User: The target is a bacterial ferredoxin III, from a family of iron-sulfur electron carriers.

Target sequence: MTTFTVKLPGGADWTPQFVGQINEDKCIGCGRCFKVCGRDVLALVGINDEGQRIAVDPDDDEDEEYERKIMTIANRDNCIGCEACSRICPKKCYTHGSAQV

Starting 64-residue minibinder: KKKSSGKAADKEGLAEAVKQVMRVIKNKDKDTAKDLAEILIDIGGYDDYDDDDIEDIVDIALDD

Backbone model:
Amino acid sequence: MTTFTVKLPGGADWTPQFVGQINEDKCIGCGRCFKVCGRDVLALVGINDEGQRIAVDPDDDEDEEYERKIMTIANRDNCIGCEACSRICPKKCYTHGSAQV
Amino acid sequence: KKKSSGKAADKEGLAEAVKQVMRVIKNKDKDTAKDLAEILIDIGGYDDYDDDDIEDIVDIALDD
């Protein structure tokens, strides 16, 4: 099992770091990661006081029905390993992992 | 623009890197290839590459 790394012509290496998990306890639902990830990897989810998870349009009106909002991983296969979501997250909710080849 | 011979070899290397990443993610989308080329250009310090250079890299990467 070998970590996937690509070598660039100048000798630099890049090891893509694909999205792993989002720590829901730390997430404040700010949506910054959703805005920087243009590949539909992430989706905002509302949690009501009954514990139900409801899909939220980030442009939707804020509604008191939700006790909180969290970011979730909707389409993991769309991730290309750029780590933009981790860099922008104010609560450092993300883990990332390399691919094994 | 006067010189491109060293750039041509680097574009082939960058395109090969794009191809390798695209195989791992099992994706052949042109927009994905462009996103990857931009990342690799930035990591490699190829700040003097323009949109035409990026398109060349993408074309090589997708022309299997």

What is the site like?

Reply: It is largely hydrophobic. The target's strands supply Val6, Leu8, Trp14 and Phe18, and its loops add Phe4, Pro9, Ile80, Cys82 and the charged Arg39. The binder meets them with its first two helices. All structures and changes in binding here are predictions, not measurements.

User: What does G13Y/L40F/Y46T do to the binder?

Reply: The variant ranks lower than the start. Tyr13 reaches the target's Lys7, Leu8 and Pro9, where glycine only grazed Pro9. Phe40 keeps leucine's contacts with target Leu8 and Trp14, while Thr46 gives up a faint loop contact and binder Leu14 loses Leu8. The added bulk may crowd this patch, but no single mutation can be blamed.

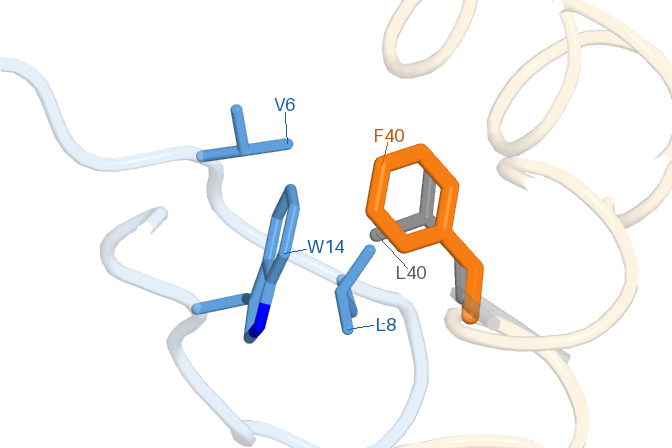
L40F near target Val6, Leu8 and Trp14, with the old side chain gray, the new one orange and target residues blue. These views use one predicted model apiece and draw its polar contacts as dashes; only those that persist from model to model count as bonds in the text.

User: And V24A/I25E/I39G?

Reply: The predicted effect is strongly negative, and the binder cannot be placed reliably. Its Val24 covered target Phe4, Ile25 covered Phe18, and Ile39 covered Trp14 and Ile80. Shrinking two and charging the other probably removes too much hydrophobic packing.

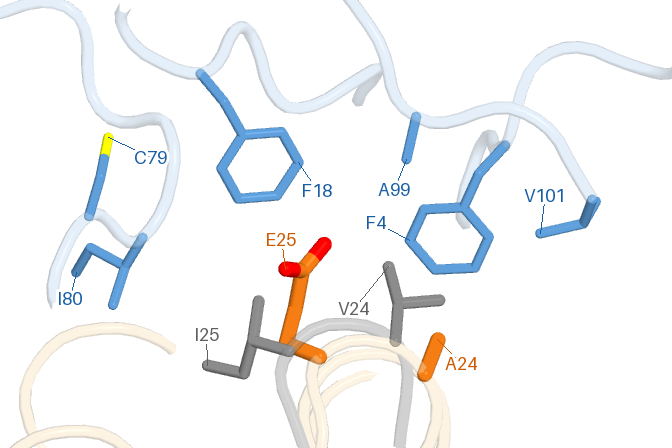
I25E and V24A laid onto the earlier pose, near target Phe4, Phe18 and Ile80.

User: What about K26R/K30R/I43V?

Reply: This ranks higher and becomes the best design so far. Val43, in helix 2, keeps isoleucine's contacts with target Leu8 and Trp14, though binder Leu14 loses Leu8. Like the lysines they replace, neither arginine steadily touches the target. The shorter valine may fit more comfortably, but the credit belongs to the set.

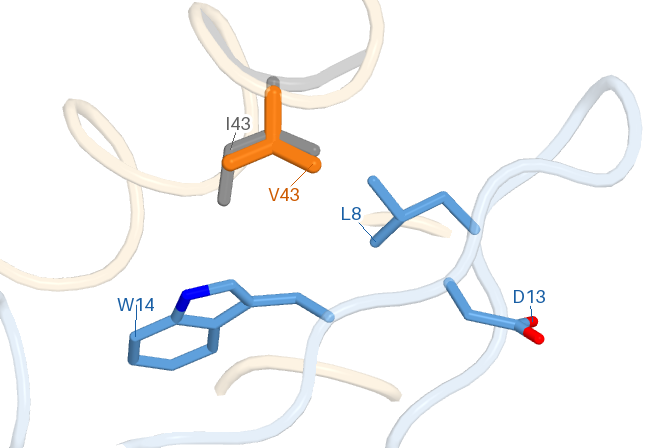
I43V beside target Leu8, Asp13 and Trp14.

User: Building on that, how does A17S/V18A/L40A fare?

Reply: It ranks far lower. Binder residue 17 trades packing on target Val6 for a hydrogen bond to the Lys7 backbone and contact with Trp14. Ala18 merely brushes Trp14, and Ala40 keeps Trp14 but loses Leu8. The new hydrogen bond apparently cannot make up for the lost packing.

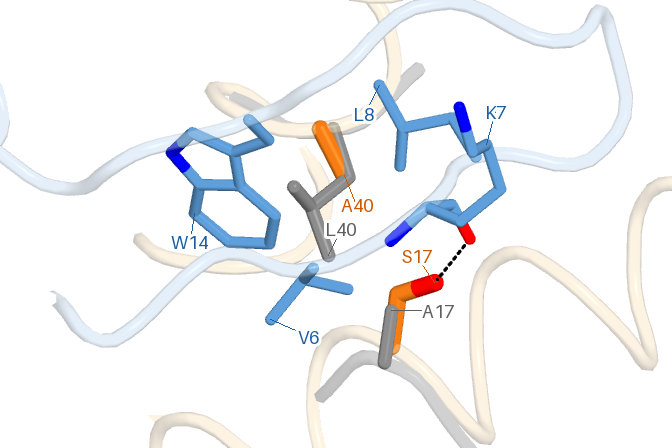
A17S and L40A with target Val6, Lys7, Leu8 and Trp14.

User: And A17P/L40I/G44S?

Reply: The predicted effect is large and negative. Pro17 still meets target Val6, but Ile40 loses Leu8, and Ser44, like the glycine, makes only glancing contact. Binder Val21 loses target Val6 and Trp14. Proline lacks the backbone NH that a helix needs, so it may distort helix 1.

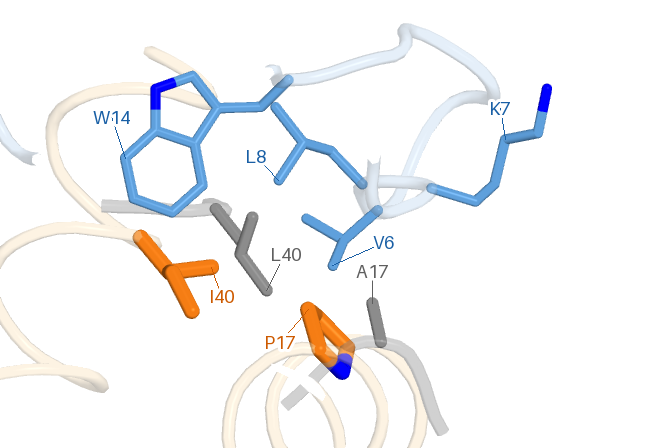
L40I and A17P near target Val6, Leu8 and Trp14.

User: What does D59E do?

Reply: The predicted effect is neutral, and the mutation is not kept. This helix 3 position keeps its charge and has no steady target contact either way.

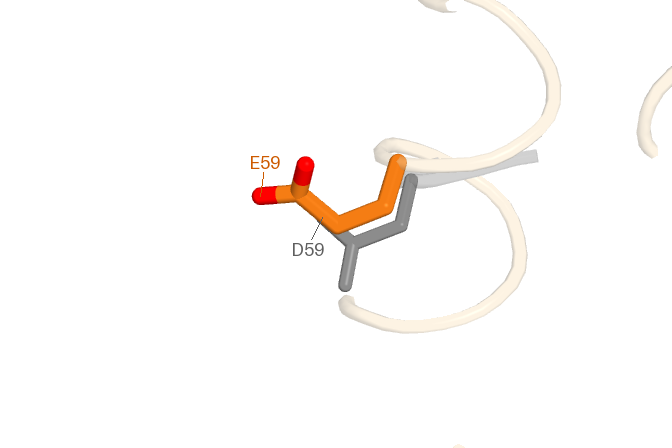
D59E, with no target residue close enough to draw.

User: And A17V?

Reply: That ranks lower. Val17 rests on target Val6 as alanine did, and binder Leu14 regains Leu8, but binder Gln20 and Val21 both lose Val6. The branched side chain probably holds its neighbors away from the strand.

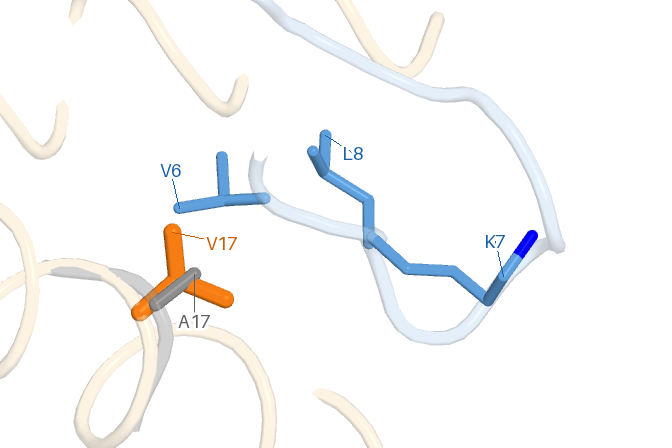
A17V facing target Val6, Lys7 and Leu8.

User: How about V24L/L40A/D47K?

Reply: Its predicted effect is negative. Leu24 adds target Phe18 to valine's contact with Phe4, Ala40 loses Leu8, and loop position 47 stays off the interface. Helix 1 also repacks, with Ala17 and Gln20 leaving target Val6. Whether Leu24 would help alone remains open.

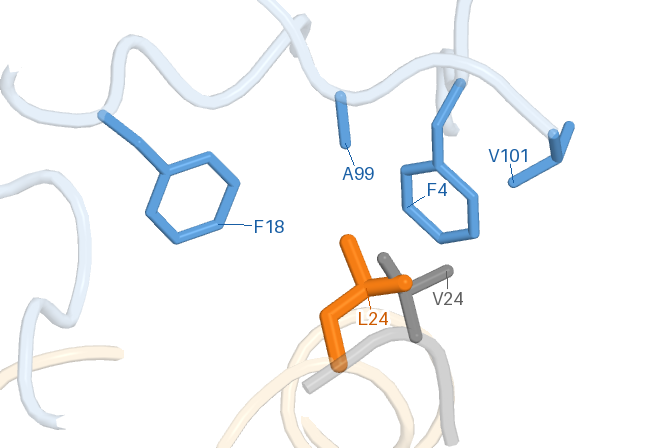
V24L among target Phe4, Phe18, Ala99 and Val101.

User: What happens with L36K/L40A?

Reply: The pair ranks much lower. Lys36 keeps leucine's contacts with target Trp14 and Ile80 and adds a hydrogen bond to the Ile80 backbone, while Ala40 loses Leu8. Placing a charge in this greasy patch may cost more than the bond returns.

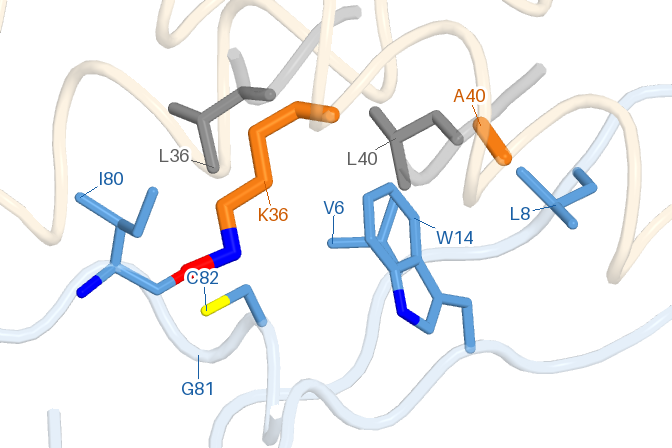
L36K and L40A near target Leu8, Trp14 and Ile80.

User: And L14E/V21I/I39P?

Reply: The predicted effect is sharply negative, with no trustworthy binding arrangement. Binder Leu14 lay against target Pro9, Val21 against Phe4, Val6 and Trp14, and Ile39 against Trp14, Ile80 and Cys82. A charge replacing a hydrophobic contact and a proline inside helix 2 are both plausible causes.

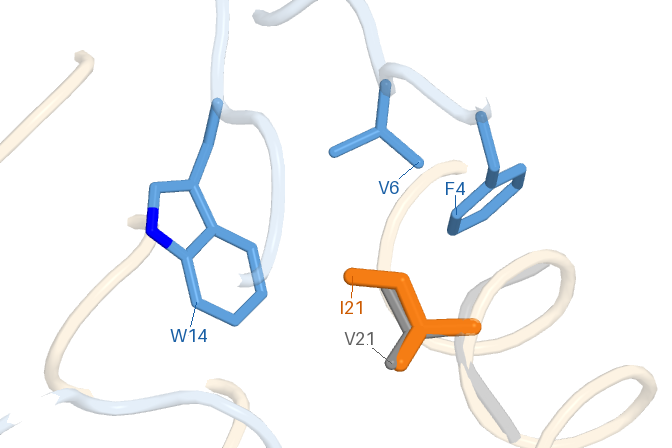
V21I laid onto the earlier pose, beside target Phe4, Val6 and Trp14.

User: What about D10P?

Reply: It ranks lower. Binder Asp10 sat against target Pro9, which the new proline hardly reaches, and binder Gln20 loses Val6. Proline may alter how this end of helix 1 lies.

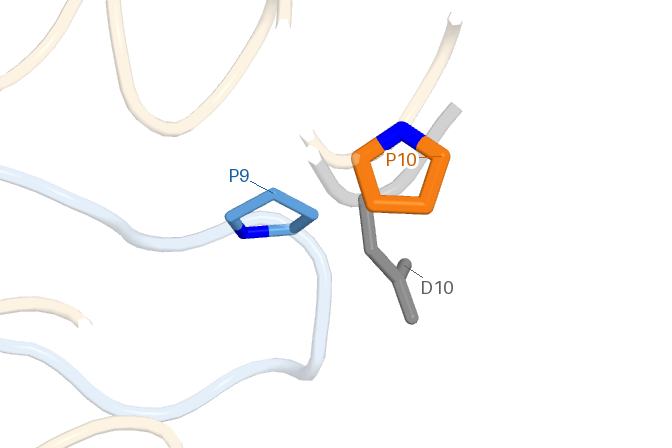
D10P next to target Pro9.

User: And Q20N?

Reply: Here the predicted effect is negative. Glutamine lay across target Phe4 and Val6, whereas asparagine, a methylene shorter, only skims them. Binder Arg26 gains a salt bridge to target Asp77, but the lost reach seems to matter more.

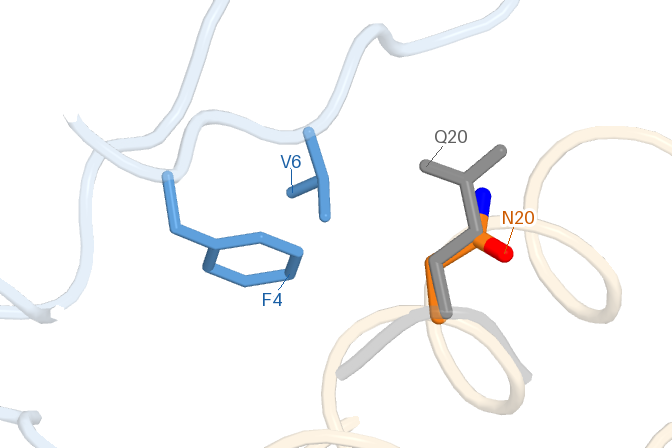
Q20N near target Phe4 and Val6.

User: How does G13E/A17M/T32W do?

Reply: It ranks far lower, and its placement is too uncertain to read contacts from. Binder Gly13 and Ala17 were small residues next to target Pro9 and Val6, and Thr32 hydrogen-bonded to target Arg39. All three grow, so crowding is plausible, as is loss of that bond.

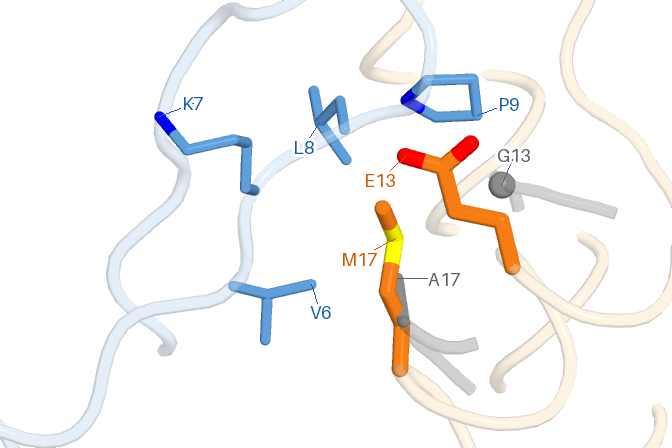
A17M and G13E with target Val6, Lys7, Leu8 and Pro9.

User: What about L40A/Y49F?

Reply: The predicted effect is strongly negative. Ala40 loses target Leu8, and binder Ala17 and Val21 leave Val6, gaining Trp14 and Pro16 respectively. Loop residue 49 has no steady target contact as tyrosine or phenylalanine.

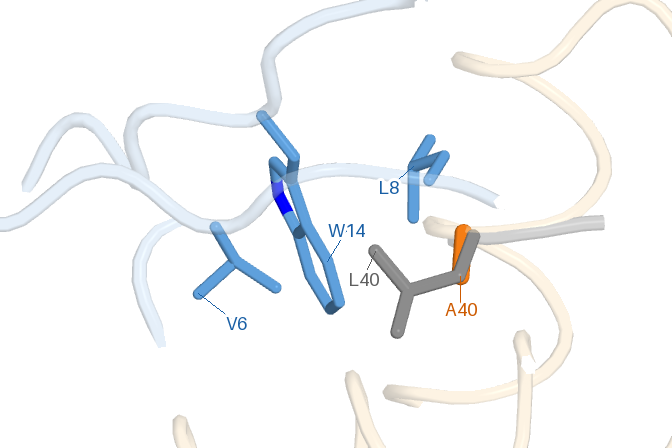
L40A, from the L40A/Y49F variant, near target Val6, Leu8 and Trp14.

User: And L40A alone?

Reply: It ranks lower, by a smaller margin. Alanine touches target Trp14 but cannot span to Leu8 as leucine does, and binder Val21 again loses Val6. By comparison, adding L36K or Y49F appears to carry a further cost, which for Y49F the contacts leave unexplained.

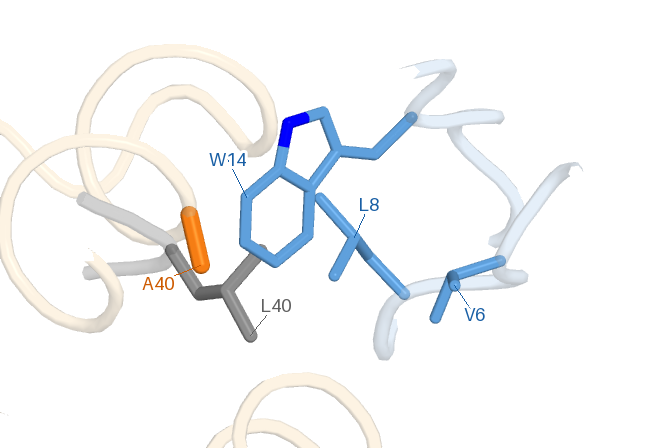
L40A with target Val6, Leu8 and Trp14.

User: What does I39F do?

Reply: This variant ranks far lower. Phe39 keeps target Trp14 and Cys82 but loses Ile80. Binder Leu40 also loses Leu8, and Ala17 and Gln20 lose Val6, despite a new salt bridge from Arg26 to target Asp77. The ring probably fits poorly and shifts both helices.

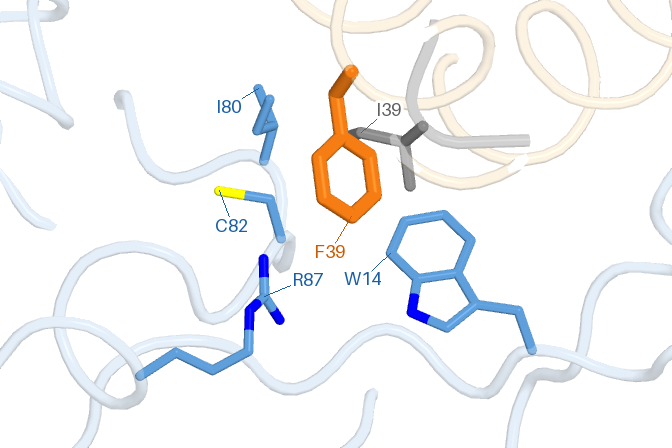
I39F among target Trp14, Ile80, Cys82 and Arg87.

User: And K28N?

Reply: The predicted effect is positive, making this the best design so far. Neither side chain steadily touches the target, so contacts do not explain the gain. Asparagine may suit the loop between helices 1 and 2.

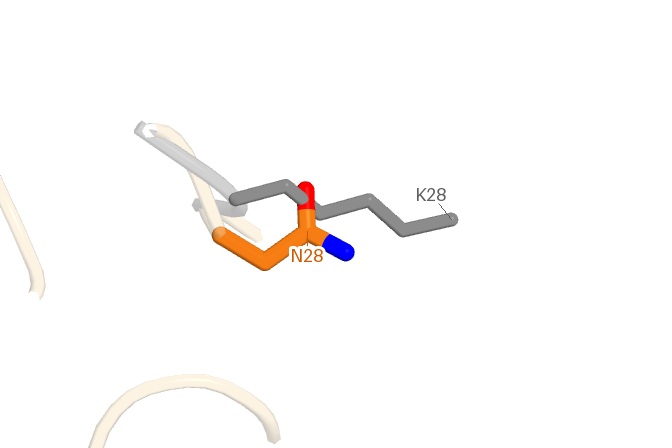
K28N, with no target residue within drawing range.

User: How about A37V/D64S?

Reply: It ranks higher, and both mutations join the best design so far. Position 37 in helix 2 and position 64 at the chain's end lack steady target contacts before and after. Any benefit is probably indirect and cannot be assigned to either one.

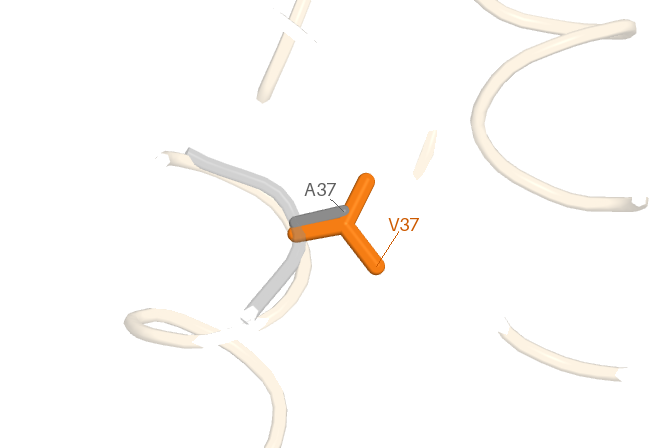
A37V, with no target residue near enough to show.

User: And V21I/L36W/I39V?

Reply: The predicted effect is heavily negative. Ile21 keeps target Phe4 and Val6 but loses Trp14, while Trp36 and Val39 retain their predecessors' partners. Binder Ala17 and Gln20 lose Val6, and Gln20 also loses Phe4. The larger side chains may lift helix 1 away.

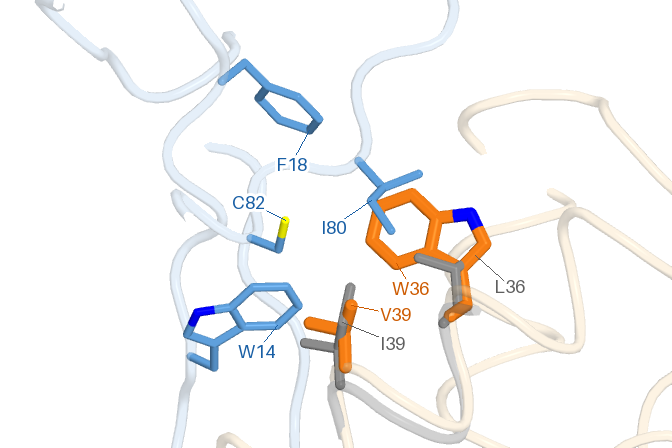
I39V and L36W near target Trp14, Phe18, Ile80 and Cys82.

User: Which design comes out best overall?

Reply: The one carrying K26R/K28N/K30R/A37V/I43V/D64S. It ranks far higher than the start, with a confidently predicted interface.

Final sequence: KKKSSGKAADKEGLAEAVKQVMRVIRNNDRDTAKDLVEILIDVGGYDDYDDDDIEDIVDIALDS

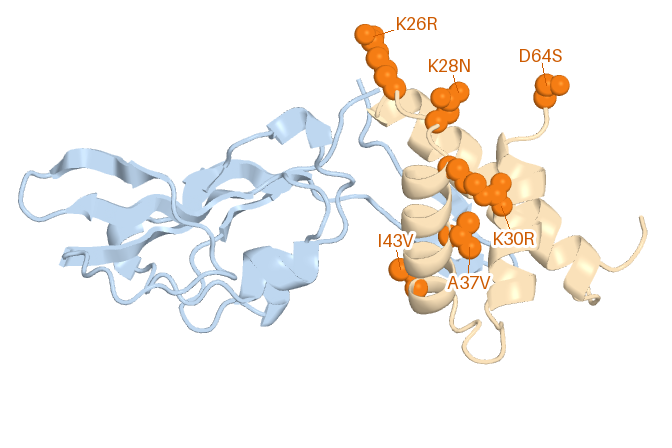
The final complex, with the target pale blue, the binder pale orange and side chains that differ from the start as orange spheres.

User: So what does this target want from a binder?

Reply: The predictions favor closely fitted aliphatic side chains around the target's Trp14: Val21, Leu36, Ile39, Leu40 and Val43, with Leu40 also reaching target Leu8. Helix 1 does best with a small Ala17 against target Val6 and a long Gln20 across Phe4 and Val6.

At the edges, binder Asp10 and Leu14 meet target Pro9, Val24 and Ile25 cover Phe4 and Phe18, and Thr32 and Asp35 offer target Arg39 a hydrogen bond and a salt bridge. Apart from Asp10, these are not tested singly.

The predictions disfavor shortening 20 or 40, enlarging 17, an aromatic ring at 39, prolines in the contact helices and charges on the hydrophobic face, though the evidence on charges comes from combined mutations. They favor preserving that face and exploring modest changes around it, since all the retained mutations except I43V lie outside the interface.